Reading a Binder Interface, One Mutation at a Time

The surface that our binder covers is a stretch of helical target with two characters. Part of it is greasy, with a leucine, a tryptophan, an alanine and a proline on show, and a phenylalanine from a nearby loop. The rest is basic, with arginines, a lysine and a histidine around that greasy strip. The target is UPF0102 protein BA177_14225, from Gammaproteobacteria, and the binder is a minibinder of 67 residues. Everything here, structures and binding outcomes alike, is computed; no change in binding was measured.

The target chain reads: MPLPAHLKRGAEAENYALSWLRRHKLQCLARNIRSRFGEIDLVMEDGRTIVFVEVRYRGANNRLSAAQSVDHRKQHKLTLTASWYLARNPSLQHRPVRFDVVAIDGRSADRSALQWIKDAFRPGA

The starting binder reads: NKKDTPRGKKIKATVKGFEKLLELVREELLSMMASGKSSEEDIEDAALDFLEVAAELVEIREELARL

Predicted starting complex, target first:
């Protein structure tokens, strides 16, 4: 059964991001985690660091949202969801944590159109 | 006792994790109120987050107590 168009593009963007991160030696711990506060697309492991990844898809009519354009409300919701995930996975609670953004340009299939913004924001303020 | 089993130790660690989450939400709310720069809607949203974490912590503490 085919997925709706917006779900197909979202799934394609997430899969590209996952493949990109794996090529850079990150391992996937979880996908599409959901809490009462929001969702996180990917949870990755980079050595000892737990990396929470937000995947962004830039369509033909959209501008790329840079890390500094992630508003404080969105940052807060991502932080709460990550904290909730860590609370339910206690073996990970002592590990360093990082938030990354992967932006994918929807007008290009070229992997060079992927922007990986490491440490896009710091939780808590 | 059952609280010292692997399952019991995991629930205790989960309680500690949610206690830290509650502290984070409380500190955010207090900071927003002290700054005076947050909208009433944002403050209300943060207060609801606090209440929801508190409710979840109550449920998990009840699970620990039933061991």

Two binder helices do the work. On helix 1, Phe18 packs against target Trp84, Ala87 and Arg88, Leu21 reaches Phe37, Leu80, Ser83 and Trp84, and Lys10 and Ala13 sit on Pro90. On helix 2, the acids face the basic patch: Asp42 and Asp45 pair with Arg73, Asp45 and Asp49 with Lys77, and Glu56 with Arg88. Each candidate below is compared with the parent, the best design so far.

The first candidate carries Phe18→His/Asp45→Glu. In the parent, Phe18 packs on target Trp84, Ala87 and Arg88, while Asp45 makes salt bridges with Arg73 and Lys77. Against the parent, the Phe18→His/Asp45→Glu variant is predicted to lose on affinity. The model does not settle on a placement, so there are no new contacts to read. Histidine is smaller and more polar than phenylalanine, which may suit a greasy contact less well, but this pair cannot say which mutation matters. The parent stays.

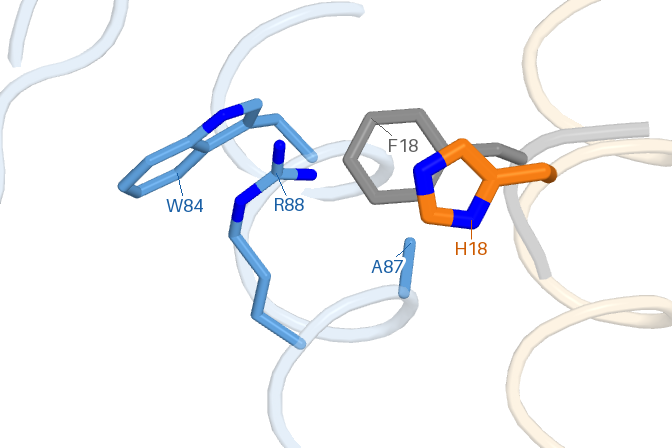
Close-up of Phe18→His near target Trp84, Ala87 and Arg88, with the old side chain in gray, the new one in orange and the target's residues in blue. In every panel, a dashed line is a polar contact in that particular model; a bond that most other predictions lack is treated as absent in the text.

The next candidate is Phe18→Glu/Val53→Thr. Phe18 has the packing just described, and Val53, on helix 2, packs on target Phe37. For binding to the target, Phe18→Glu/Val53→Thr is predicted to be neutral. Glu18 now forms a salt bridge with Arg88, and Thr53 a hydrogen bond with Arg36. In exchange, Leu21 and Val25 lose their packing on Leu80, and Asp45 loses Arg73. A plausible reading is that new polar contacts pay for lost greasy ones, an acid beside an arginine being a natural match. The parent is unchanged.

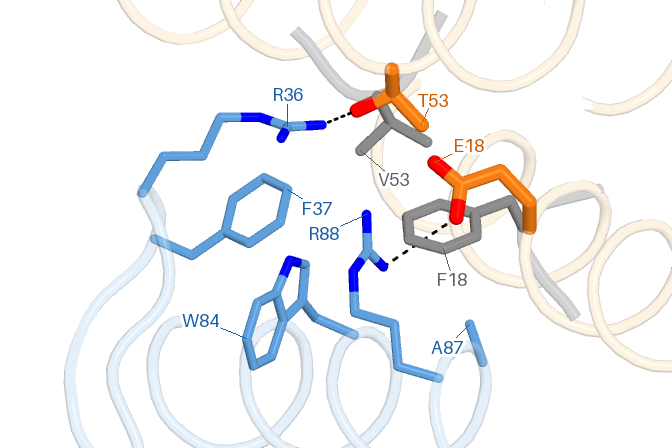
Close-up of Phe18→Glu/Val53→Thr with target Arg36, Phe37, Trp84, Ala87 and Arg88.

Now Asp45→Glu by itself. The aspartate pairs with target Arg73 and Lys77, and the mutation keeps the charge while adding length. It is Asp45→Glu alone whose consequences are reported here: binding is predicted to hold. Glu45 makes only slight contact with Arg36, and two salt bridges elsewhere disappear, Asp49 with Lys77 and Glu56 with Arg88. On those losses we might expect worse, so the contacts don't explain the result. It does suggest that histidine at 18 was the likelier burden in the first candidate. The parent carries on as it was.

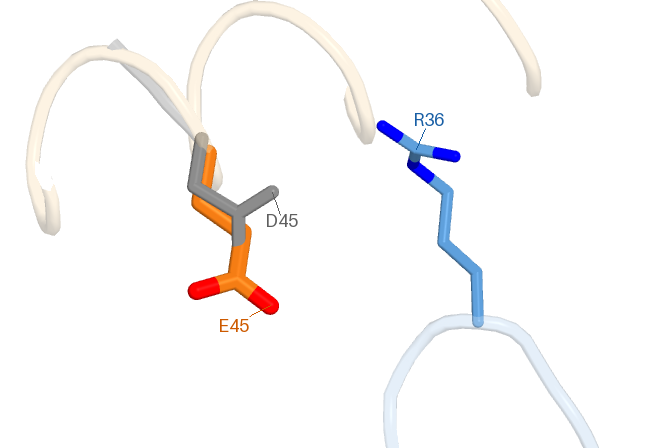
Close-up of Asp45→Glu near target Arg36, with the old binder laid onto the new pose.

Next comes Phe18→Ala/Asp49→Ala, which trims two side chains to a methyl group. Phe18 packs on Trp84, Ala87 and Arg88; Asp49 packs on target Phe37 and Leu80 and pairs with Lys77. With Phe18→Ala/Asp49→Ala, predicted binding weakens, and by a large margin. No reliable placement emerges. Alanine can offer neither the aromatic bulk of the one residue nor the charge of the other, so the loss is unsurprising, though its split between the two is unknown. The parent stays.

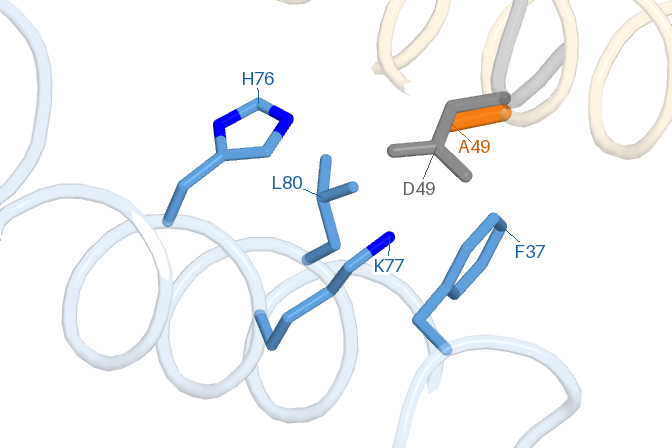
Close-up of Asp49→Ala with target Phe37, His76, Lys77 and Leu80, the variant laid onto the earlier design's pose.

Leu24→Phe moves us along helix 1. Leu24 only grazes target Leu80 and Ser83. Against the parent, the Leu24→Phe variant is predicted to win on affinity, by a large margin. Phe24 packs firmly on Leu80, and Glu56 now also packs on Trp84. Leu21 and Val25 give up Leu80, and Glu28 gives up His76. The likely gain is a larger greasy side chain on a greasy target residue. This mutation is carried forward, and the new parent has Phe24.

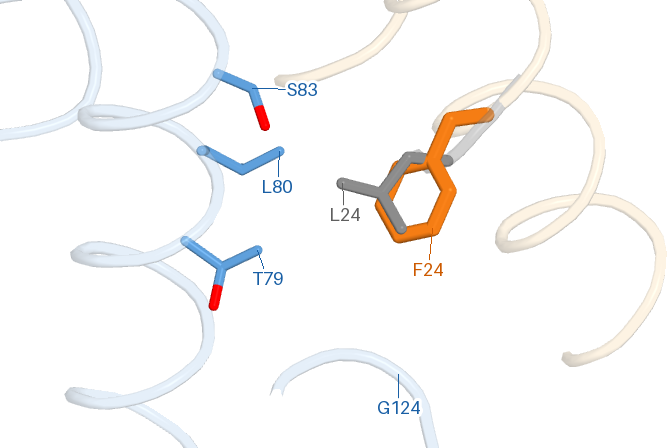
Close-up of Leu24→Phe with target Thr79, Leu80, Ser83 and Gly124.

If a bigger aromatic can be tried at 24, what about 18? The candidate is Phe18→Trp, replacing the phenylalanine that packs on target Trp84, Ala87 and Arg88. For binding to the target, Phe18→Trp is predicted to be strongly detrimental. The model finds no dependable way to seat it. Tryptophan is still greasy and aromatic, so size is the likelier problem: this spot may have no room for more. The parent keeps Phe18.

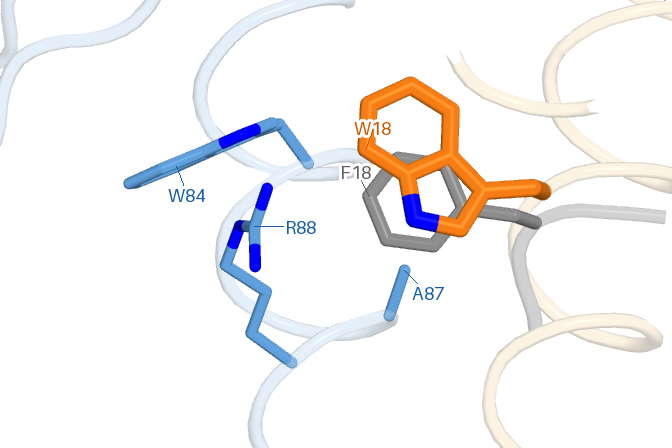
Close-up of Phe18→Trp with target Trp84, Ala87 and Arg88.

The next pair is Ala13→Pro/Glu56→Asn. Ala13 packs on target Pro90 from helix 1; Glu56, on helix 2, packs on Trp84 and makes a salt bridge with Arg88. It is Ala13→Pro/Glu56→Asn whose consequences we now hear: binding is predicted to worsen greatly. The modelled complex is too uncertain to yield contacts. Proline tends to disrupt a helix, and asparagine has no charge to offer Arg88; either could hurt, and the pair doesn't separate them. The parent stands.

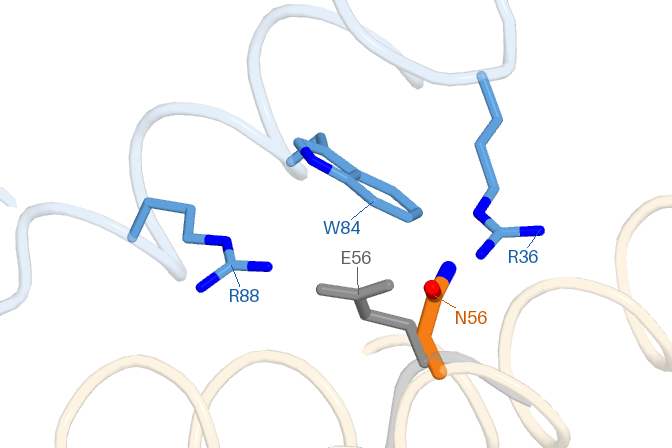
Close-up of Glu56→Asn with target Arg36, Trp84 and Arg88, the variant laid onto the earlier design's pose.

Asp49→Asn swaps a charged side chain for a neutral one of nearly the same size. The aspartate packs on target Phe37 and Leu80 and pairs with Lys77. With Asp49→Asn, binding is predicted to improve. Asn49 keeps Phe37 but loses Leu80 and the salt bridge, and Asp45 lets go of Lys77 too. Counting contacts would not have foretold this. One possible reason is that a neutral side chain sits more easily against greasy Phe37 than a charged one. Asn49 joins Phe24 in the new parent.

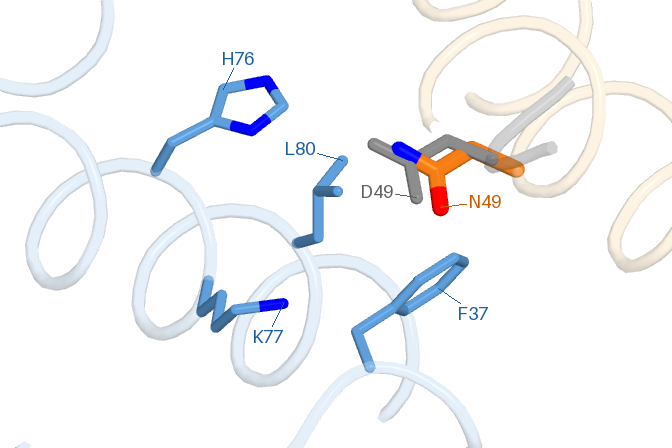
Close-up of Asp49→Asn with target Phe37, His76, Lys77 and Leu80.

Turn to the start of helix 1, with Lys10→Ala/Leu48→Gly. Lys10 packs on target Pro90, while Leu48, on helix 2, has no steady contact with the target. Against the parent, the Lys10→Ala/Leu48→Gly variant is predicted to lose on affinity. Ala10 just brushes Pro90, and Gly48 touches nothing on the target. The backbone of Ala13 gains a hydrogen bond to Gln93, evidently not enough to compensate. The shorter side chain at 10 probably costs packing, but glycine can also loosen a helix, so the blame remains shared. The parent is kept.

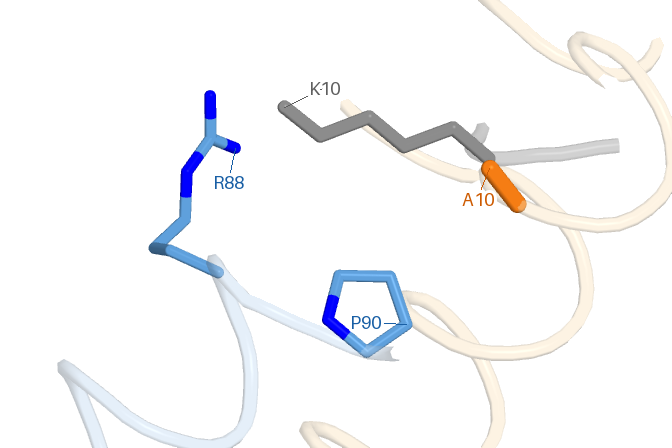
Close-up of Lys10→Ala with target Arg88 and Pro90.

Leu21→Tyr is next. In this parent, Leu21 packs on target Ser83 and Trp84, in the middle of helix 1's contact face. For binding to the target, Leu21→Tyr is predicted to be highly detrimental. The variant has no trustworthy placement. Tyrosine is larger than leucine and brings a polar hydroxyl, and either property could be unwelcome in a close greasy contact. Leu21 remains in the parent.

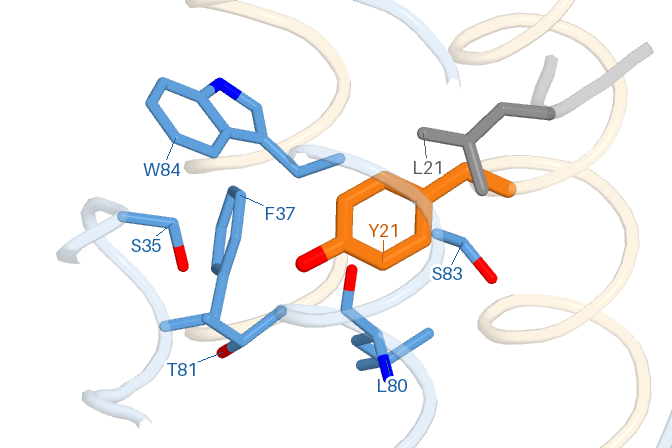
Close-up of Leu21→Tyr with target Ser35, Phe37, Leu80, Thr81, Ser83 and Trp84.

Consider Phe18→Met/Asn49→Trp. Phe18 still packs on target Trp84, Ala87 and Arg88, and Asn49 packs on Phe37. It is this Phe18→Met/Asn49→Trp pair whose effect is in question: binding is predicted to worsen sharply. Again the pose is unresolved. Methionine is greasy but not aromatic, and tryptophan is far bulkier than asparagine, so each is a reasonable suspect and neither is convicted. The parent is as before.

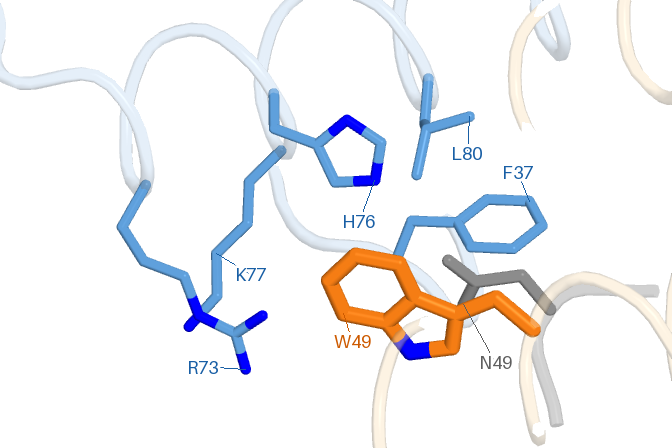
Close-up of Asn49→Trp with target Phe37, Arg73, His76, Lys77 and Leu80.

Lys10→Met/Leu21→Pro returns to helix 1. Lys10 packs on target Pro90, and Leu21 on Ser83 and Trp84. With Lys10→Met/Leu21→Pro, predicted binding weakens dramatically. The model offers no interface we can rely on. A proline in mid-helix is the obvious worry, since it tends to break the helix, but methionine at 10 is not tested apart from it. The parent stays.

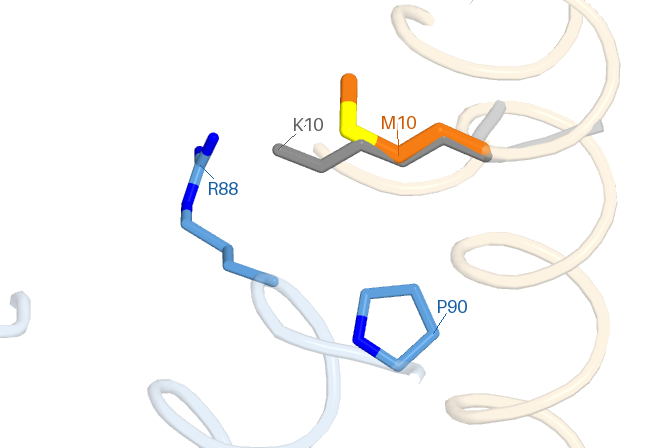
Close-up of Lys10→Met with target Arg88 and Pro90, the variant laid onto the earlier design's pose.

Phe18→His comes back, now alone and on the improved parent, where Phe18 has its familiar packing on target Trp84, Ala87 and Arg88. Against the parent, the Phe18→His variant is predicted to lose on affinity, by a wide margin. His18 keeps only Ala87. Lys10 loses Pro90, Leu21 loses Ser83 and Glu56 loses its packing on Trp84. The smaller, more polar ring probably fills this greasy spot poorly. The parent retains Phe18.

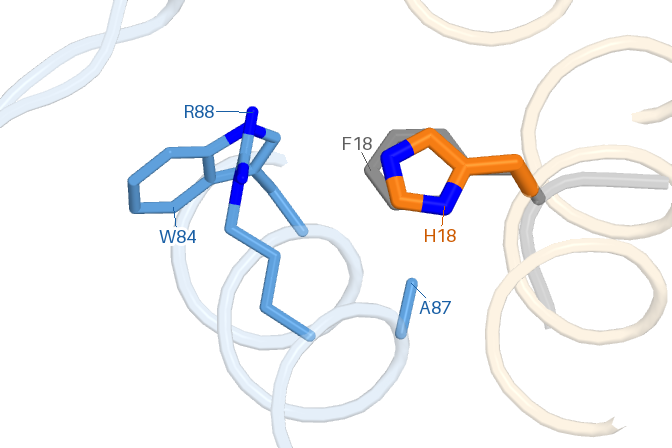
Close-up of Phe18→His with target Trp84, Ala87 and Arg88.

Leu48→Gly also returns alone. Leu48 has no steady contact with the target. For binding to the target, Leu48→Gly is predicted to be neutral. Gly48 makes no steady contact either, which fits a position away from the interface. By inference, the earlier loss with Lys10→Ala came mainly from position 10. The parent doesn't change.

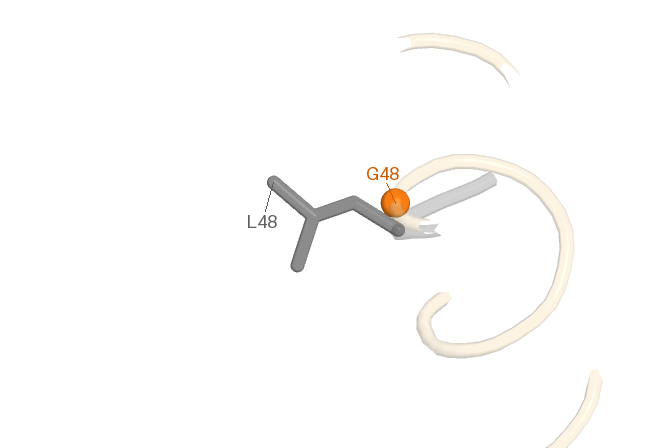
Close-up of Leu48→Gly, where no target residue is close enough to be drawn.

Next, Met32→Ala/Asp45→Glu. In this parent neither Met32, near the end of helix 1, nor Asp45 holds a steady contact with the target. It is Met32→Ala/Asp45→Glu whose consequences come next: binding is predicted to improve. Glu45 forms a salt bridge with target Arg73; Ala32 still touches nothing there. The longer acid may now reach the arginine, but Met32→Ala was never tried alone, so the credit stays undivided. Both mutations enter the new parent.

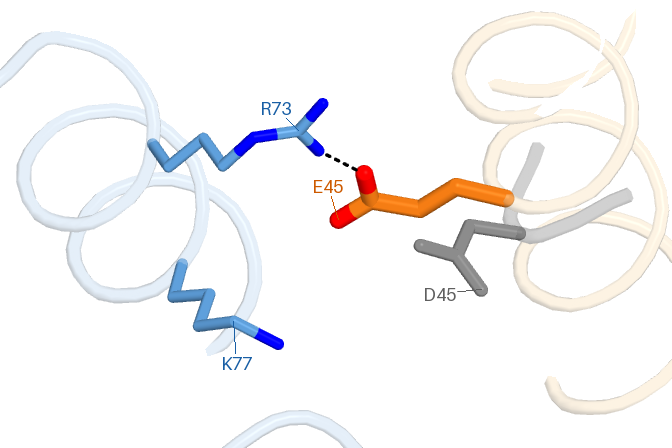
Close-up of Asp45→Glu with target Arg73 and Lys77.

Phe24→Met revisits position 24, where the phenylalanine packs on target Leu80. With Phe24→Met, binding is predicted to weaken. Met24 packs on both Thr79 and Leu80, while Leu21 loses Ser83. So the new side chain has plenty to touch; what it lacks is the aromatic ring, which may be what this spot rewards. Phe24 stays in the parent.

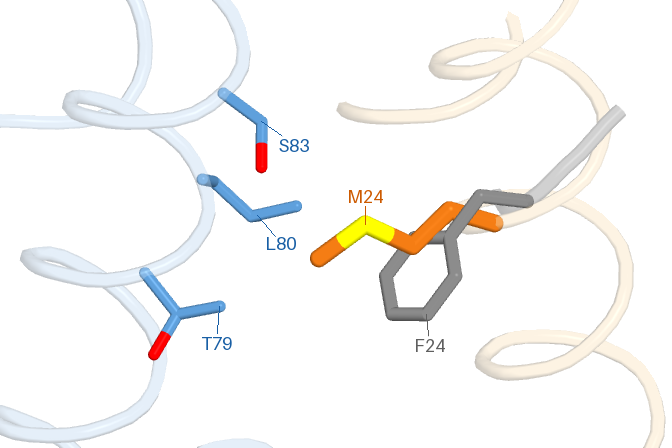
Close-up of Phe24→Met with target Thr79, Leu80 and Ser83.

Lys10→Ala is now tested alone, taking away the lysine that packs on target Pro90. Against the parent, the Lys10→Ala variant is predicted to lose on affinity, again by a wide margin. Ala10 has only a glancing contact with Pro90, and a new hydrogen bond from Glu56 to Trp84 does not rescue it. The likely cost is the long side chain's packing. The parent keeps Lys10.

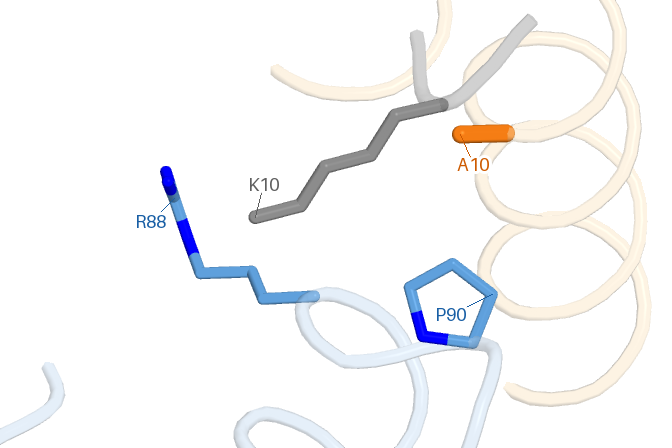
Close-up of Lys10→Ala with target Arg88 and Pro90.

That leaves the last parent as the best design overall: the start plus Leu24→Phe, Asp49→Asn, Met32→Ala and Asp45→Glu. It is predicted to bind far better than the start, and its modelled interface is a confident one.

The final binder reads: NKKDTPRGKKIKATVKGFEKLLEFVREELLSAMASGKSSEEDIEEAALNFLEVAAELVEIREELARL

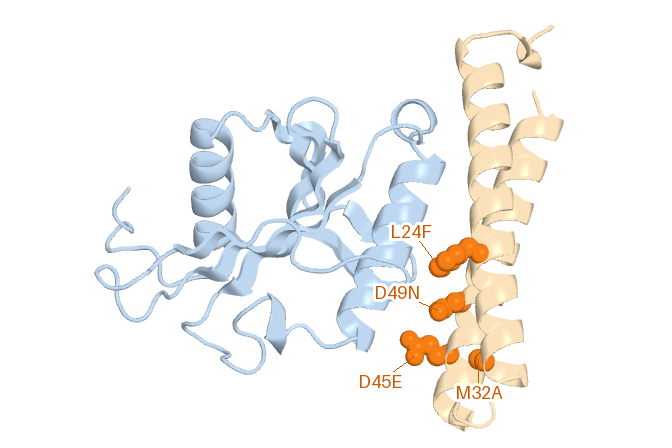
The whole final complex, with the target in pale blue, the binder in pale orange and the side chains that differ from the start as orange spheres.

So what does this target want from a binder? The predictions favor a greasy ridge on helix 1. Position 18 wants phenylalanine, against Trp84, Ala87 and Arg88: histidine and tryptophan fail alone, and alanine and methionine fail in pairs. Glutamate held even, but only beside Val53→Thr and on the starting design. Position 21 wants leucine, with tyrosine clearly worse and proline worse in a pair. Position 24 wants phenylalanine on Leu80, ahead of both leucine and methionine. Position 10 wants a long side chain like lysine's on Pro90, since alanine costs binding.

Helix 2 should supply acids to the basic patch. In the final model, Asp42 and Glu45 pair with Arg73, Glu52 and Glu59 with Arg36, and Glu56 with both Arg36 and Arg88. Glutamate at 45 is safe rather than proven: neutral alone on the start, helpful later alongside Met32→Ala. More charge is not always better, because at 49, beside Phe37, asparagine is favored over aspartate, while alanine and tryptophan there appear only in losing pairs.

What to avoid, on these predictions, is shortening Lys10, changing the size or polarity of the ridge at 18 and 21 without good reason, and putting proline within helix 1, though proline was only ever tried in company. And contacts are a guide, not a verdict: Asn49 gained while losing them, and Met24 lost while packing well.